# Mutating a minibinder against a DUF7718 protein

The starting design is an 88-residue minibinder that lies along a strand of its target, a DUF7718 domain-containing protein from a Euryarchaeota archaeon. Every structure and binding outcome here is computed, not measured.

Target sequence: MEEAERQTVWLRKTERVDSLRIIRDGRVRFYSYTYRVKDRGRWKPVVRWDNYDSQPHVDKYDENGGLIEQRPAMAKELKEVVHLATIFRRNLMAMDLAEL

Starting binder: MDEYELGEALAEELAEKSPDASQKEMVALAREYVEEHPDAIEADNEVDAIEDLLLQALSILVDSGKATEEQKQLFDKYVNDDDFEFFQ

This is the structural model for those sequences.
């Protein structure tokens, strides 16, 4: 039986990490962790770590919410993603995905 | 220690030791945490660091089901009203 767990980790009023985890047989089967920033009244993704398409990867988005880069990445846990967002939140748009 | 871990510590204190703290008292407690851990929070100034930390702690309490009604209302107001600040 699958269960969905959703969580939002707020860094500040305009920055958060949105978490979706799908759990099957006591194990996280799928996850999606999205760092979002609020810009002009709208929440926009900046970087997302997920394995929804079967392979762990990290996605980078431009200022208009368009996907501009995707590469394989090691699986991450929510605490790791929050840590990365906390350290790099002002510079994530400029950072190389390999550093993530 | 990062900002999230510090937020967890504040959340635990608010839930276990200060469940009846007023908004002003919660801000004062967050200030103590910021001043004791000045390198843990990446903010432009102390006021922003205090507000970021308190927001994190309240978010943790709400997500865990441990928030009092006052804490939940404070959290909701802060995140839904762009002009609301914890320092009132």
């Amino acid at each position: 039986m699958e269960e969905a767990e959703r969580q939002t980790v707020w860094l500040r009023k305009t920055e958060r990490v949105d978490s979706l985890r799908i759990i099957r047989d006591g194990r996280v089967r799928f996850y999606s962790y999205t760092y979002r920033v609020k810009d002009r009244g709208r929440w926009k993704p900046v970087v997302r770590w997920d394995n929804y398409d079967s392979q762990p990867h990290v996605d980078k988005y431009d200022e208009n919410g368009g996907l501009i880069e995707q590469r394989p990445a090691m699986a991450k846990e929510l605490k790791e993603v929050v840590h990365l967002a906390t350290i790099f939140r002002r510079n994530l748009m400029a950072m190389d995905l390999a550093e993530l | 220690m990062d900002e999230y871990e510090l937020g967890e510590a504040l959340a635990e204190e608010l839930a276990e030791k200060s469940p009846d703290a007023s908004q002003k008292e919660m801000v004062a407690l967050a200030r103590e945490y910021v001043e004791e851990h000045p390198d843990a929070i990446e903010a432009d100034n102390e006021v922003d660091a205090i507000e970021d930390l308190l927001l994190q702690a309240l978010s943790i309490l709400v997500d865990s089901g441990k928030a009092t009604e006052e804490q939940k209302q404070l959290f909701d107001k802060y995140v839904n009203d762009d002009d609301f600040e914890f320092f009132q």

Binder helices 3 and 4 gather around target W10, with helix 3 also reaching L11 and R12. Helix 1 leans on target K79 and V82, and the binder's tail hydrogen-bonds to target K13. Each variant is compared with the template, the best design so far.

## E42→N

Binder E42, in a loop, hydrogen-bonds through its backbone to target R12. What happens to predicted affinity with E42→N?

Result: It rises sharply, and this variant becomes the template. N42 keeps that bond, adds a backbone bond and packing with target R89, and hydrogen-bonds to the backbone of T86 and I87. These bonds may help, or the gain may come from removing a poorly accommodated glutamate.

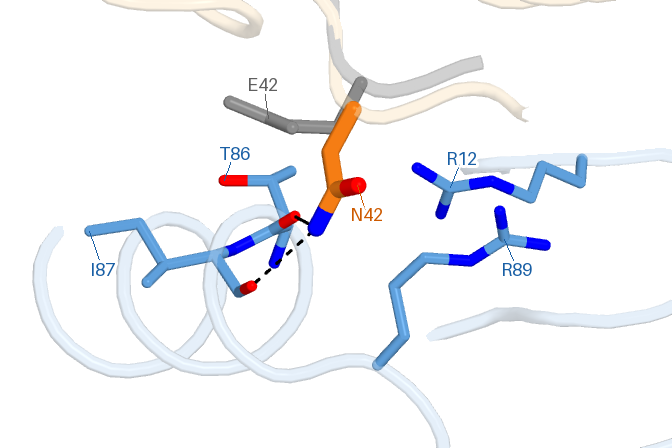
E42→N beside target R12, T86, I87 and R89, with the old side chain gray, the new one orange and target residues blue. Throughout, dashed lines are the polar contacts of just the one model drawn; the description keeps to bonds found in a majority of the models.

## L55→F

Binder L55, in helix 3, packs against target W10 and R12. How does L55→F look for binding in the model?

Result: Poor; predicted binding deteriorates greatly. No reliable pose emerges, so new contacts cannot be read. A rigid ring may not fit the space leucine fills.

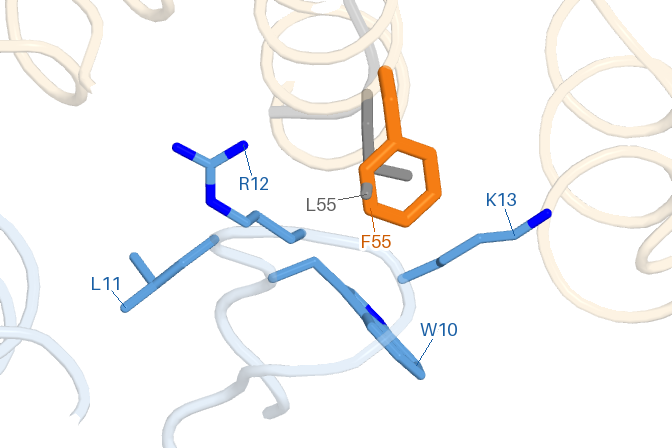
L55→F with target W10, L11, R12 and K13.

## L55→H

The template retains L55 against target W10 and R12. Does L55→H tighten or loosen the modelled complex?

Result: It loosens it greatly, again leaving the pose uncertain. Histidine is smaller and more polar than phenylalanine, so their shared outcome suggests that flat rings suit this site poorly.

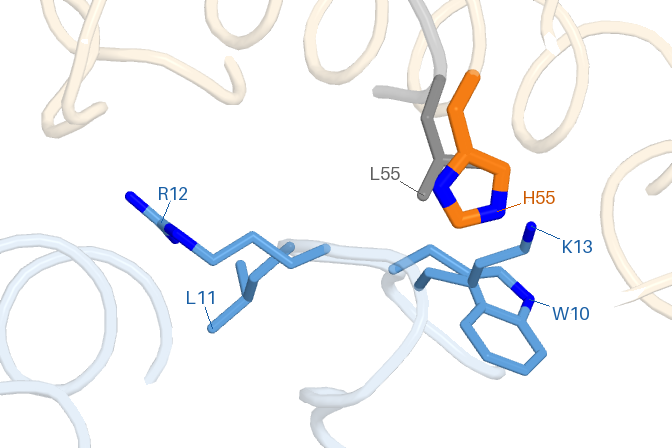
L55→H with target W10, L11, R12 and K13.

## S59→V

Binder S59, in helix 3, rests against target W10. A colleague expects S59→V to bind more poorly than the template. Do the predictions agree?

Result: Yes, by a wide margin, and the variant cannot be placed with confidence. Valine's branched side chain may crowd W10, and it also favors helices only weakly.

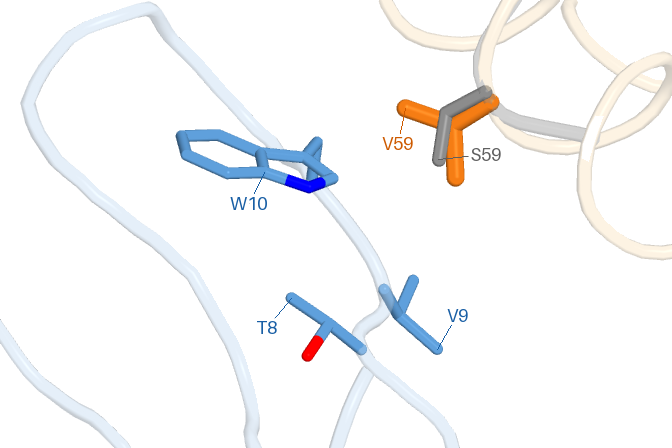
S59→V laid onto the template's pose, with target T8, V9 and W10.

## E3→Y

Binder E3, in helix 1, forms a salt bridge with target R12 and touches T86. What happens to computed affinity with E3→Y?

Result: It rises, and the mutation joins the template. Y3 packs against target L11 and hydrogen-bonds to the backbone of W10. Binder D2 and E5 gain contacts with target K79, and Y4 with L78, while Q56 leaves L11 and D82 loses its salt bridge to K38. Tyrosine's nonpolar ring and polar tip probably suit this strand, although the wider rearrangement may contribute.

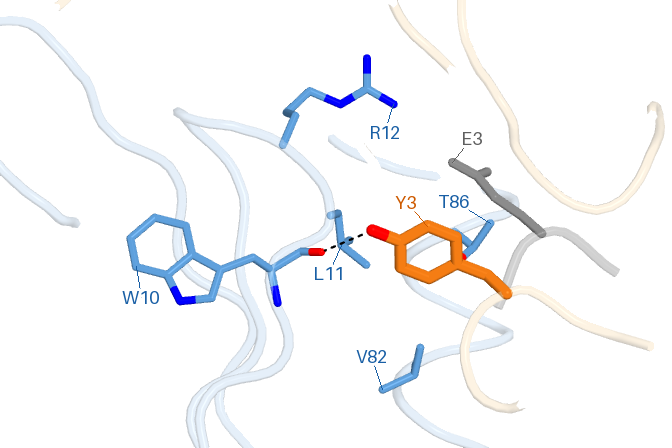
E3→Y with target W10, L11, R12, V82 and T86.

## A40→M

Binder A40, in a loop, only grazes target T86. How does A40→M look for predicted binding?

Result: Poor; it deteriorates greatly. M40 finds no lasting target contact. Binder D82 regains target K38, but D2 and E5 lose contacts with K79, and N42 stops packing against T86. The longer side chain may disturb how the loop and helix 1 sit.

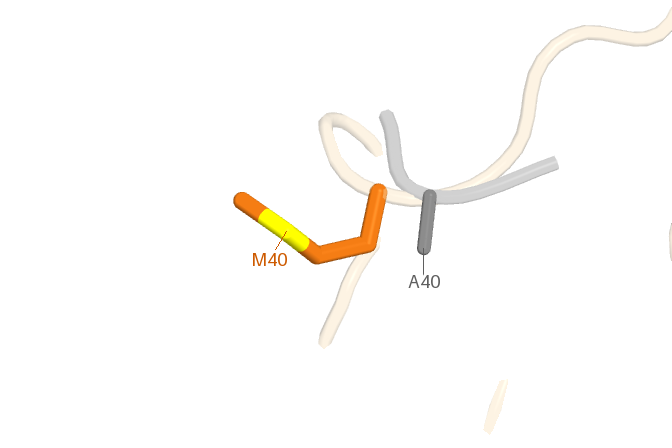
A40→M, with no target residue close enough to be drawn.

## Q56→G

Binder Q56, in helix 3, now packs against target V9 and hydrogen-bonds to the backbone of W10. In the model, does Q56→G tighten or loosen the complex?

Result: It loosens it considerably. G56 merely brushes W10, and neighboring binder residues D52 and S59 lose contacts with the same strand. Glycine probably costs twice, removing a useful side chain and making the helix less stable.

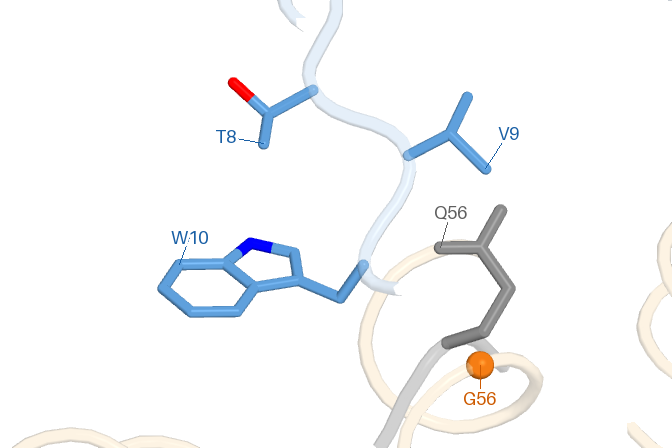
Q56→G with target T8, V9 and W10.

## D52→T

Binder D52, in helix 3, packs against target L11 and R12 and forms a salt bridge with R12. Is a colleague right to expect poorer binding from D52→T?

Result: Yes, predicted binding is far weaker. T52 still touches L11 and hydrogen-bonds to R12, while binder D48 takes up a salt bridge with R12. Since a charge pair survives, threonine's branched shape may be the problem.

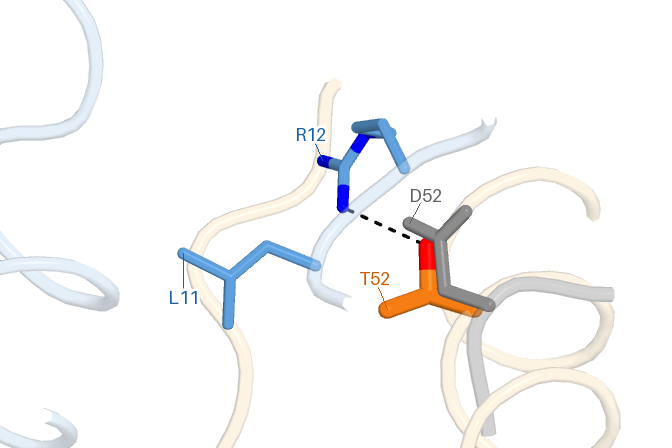
D52→T with target L11 and R12.

## D52→Y

The template keeps D52 against target L11 and paired with R12. What happens to predicted affinity with D52→Y?

Result: It falls steeply. Y52 retains only packing against R12. Binder D2 loses its salt bridge to target K79, and N42 its backbone bond to R89. The bulky ring probably shifts the binder out of register.

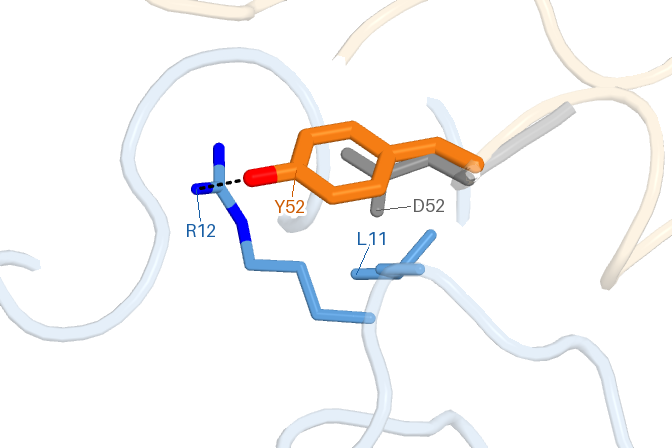
D52→Y with target L11 and R12.

## Y4→I

Binder Y4, in helix 1, covers target V9, L78, K79 and V82. How does Y4→I look for modelled binding?

Result: Unremarkable; it is about the same, and the template stays. I4 keeps L78, K79 and V82, while binder Y3 picks up V9. This patch appears to accept nonpolar packing with or without a ring.

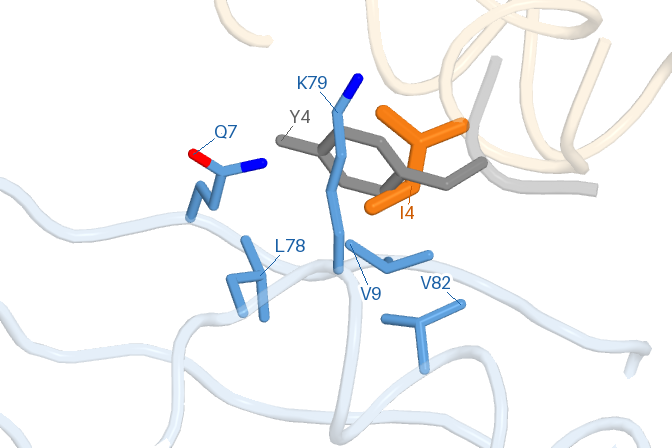
Y4→I with target Q7, V9, L78, K79 and V82.

## N42→G

Binder N42 hydrogen-bonds to target R12, T86, I87 and R89. Does N42→G tighten or loosen the computed complex?

Result: Neither, to any clear degree, so N42 remains. G42 has only fleeting contact with T86 and R89, but binder I41 and D52 engage R89, and Y3 reaches T86. Neighbors may compensate, and the earlier gain may owe more to losing glutamate than to asparagine's bonds.

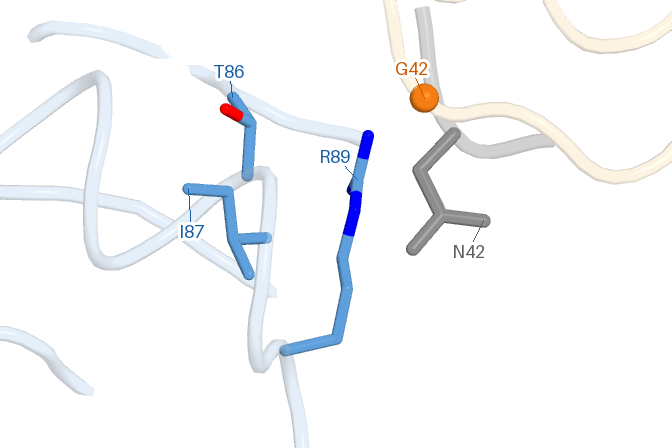
N42→G with target T86, I87 and R89.

## E5→D

Binder E5, in helix 1, packs against target K79 and forms a salt bridge with it. A colleague expects E5→D to weaken binding. Does the model agree?

Result: No, predicted binding is stronger, and the mutation enters the template. D5 keeps the salt bridge without the packing. A shorter side chain may give up less freedom on pairing, but the contacts alone do not explain the gain.

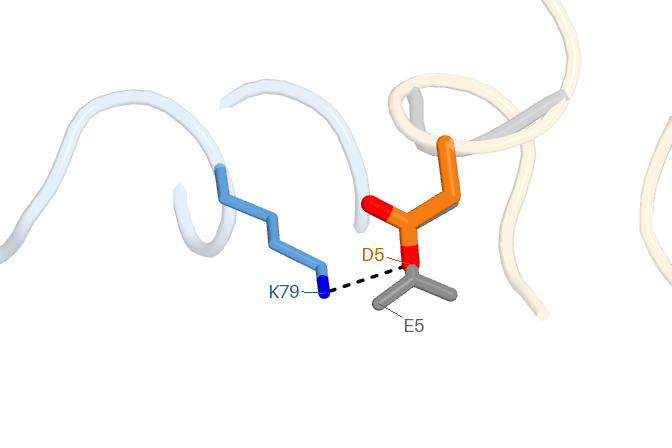
E5→D with target K79.

## V79→Y

Binder V79, in helix 4, packs against target W10. What happens to computed affinity with V79→Y?

Result: It falls. Y79 keeps W10 and adds a hydrogen bond to target W43, but binder D82 and F84 lose their backbone bonds to target K13. The larger side chain may displace the tail, costing more than the new bond repays.

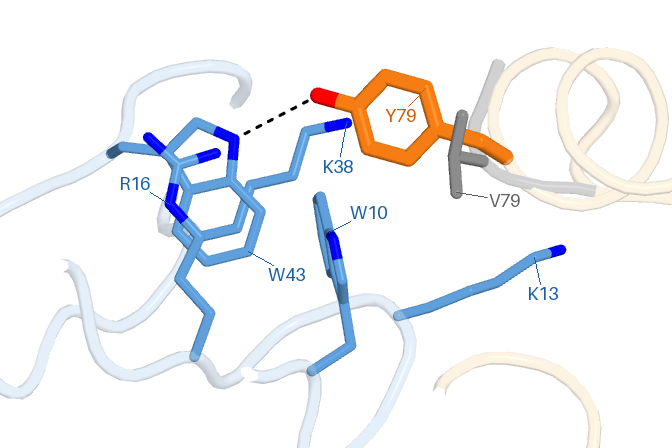
V79→Y with target W10, K13, R16, K38 and W43.

## D52→N

Binder D52 still touches target L11 and makes its salt bridge with R12. How does D52→N look for predicted binding?

Result: Unremarkable, with little change, so D52 stays. N52 packs against both residues and hydrogen-bonds to the backbone of L11, with no salt bridge. Alongside the threonine and tyrosine variants, this suggests that aspartate's size and shape matter more than its charge.

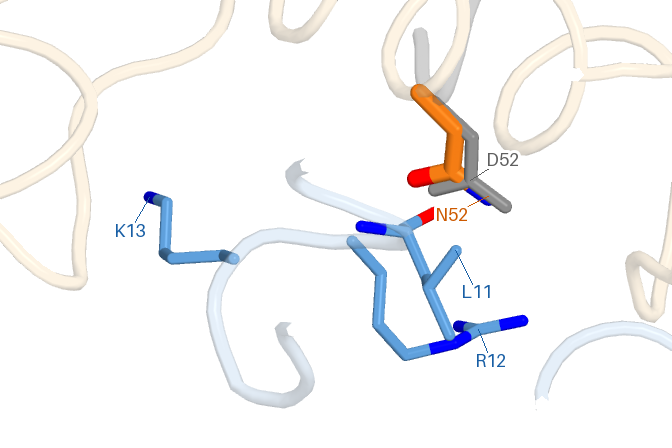
D52→N with target L11, R12 and K13.

## S59→A

Binder S59 now both touches and hydrogen-bonds to target W10. In the model, does S59→A tighten or loosen the complex?

Result: Neither; it is essentially unchanged, and S59 is kept. A59 preserves the packing without the hydrogen bond. Given the valine result, small size seems more important here than a hydroxyl.

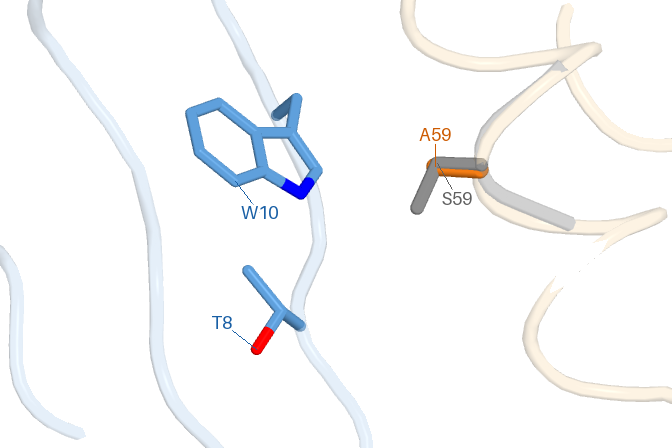
S59→A with target T8 and W10.

## F84→N

Binder F84, in the tail, hydrogen-bonds through its backbone to target K13. Is a colleague right to expect poorer binding from F84→N?

Result: Yes, predicted binding is weaker. N84 scarcely reaches K13, and binder Y78 and D81 also lose their backbone bonds to it, although L55 gains a contact there. The phenylalanine ring probably helps hold the tail in shape around this lysine.

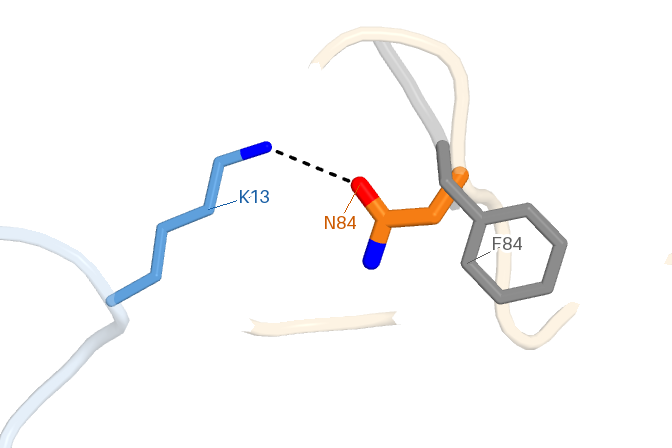
F84→N with target K13.

## The final design

The best design overall carries E3→Y/E5→D/E42→N. It is predicted to bind far better than the starting design, with a confidently modelled interface.

Final binder: MDYYDLGEALAEELAEKSPDASQKEMVALAREYVEEHPDAINADNEVDAIEDLLLQALSILVDSGKATEEQKQLFDKYVNDDDFEFFQ

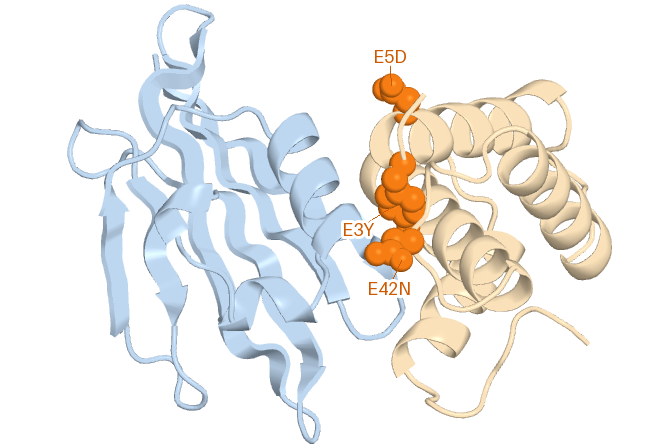
The whole final complex, target pale blue and binder pale orange, with side chains that differ from the start as orange spheres.

## What this target wants

The predictions favor a close fit along target V9 through K13. On binder helix 3, that means leucine rather than a ring at 55, glutamine rather than glycine at 56, small serine or alanine at 59, and aspartate or asparagine at 52. Valine at 59 and threonine or tyrosine at 52 are best avoided.

On binder helix 1, the models favor tyrosine at 3 against the strand, tyrosine or isoleucine at 4 against the target helix, and aspartate at 5 facing target K79. In the loop, asparagine or glycine is preferred to glutamate at 42, and alanine to methionine at 40.

Around target K13, the predictions favor keeping the binder's backbone hydrogen bonds, apparently supported by compact V79 and aromatic F84. An added contact is no gain in these models when it comes at the expense of that arrangement.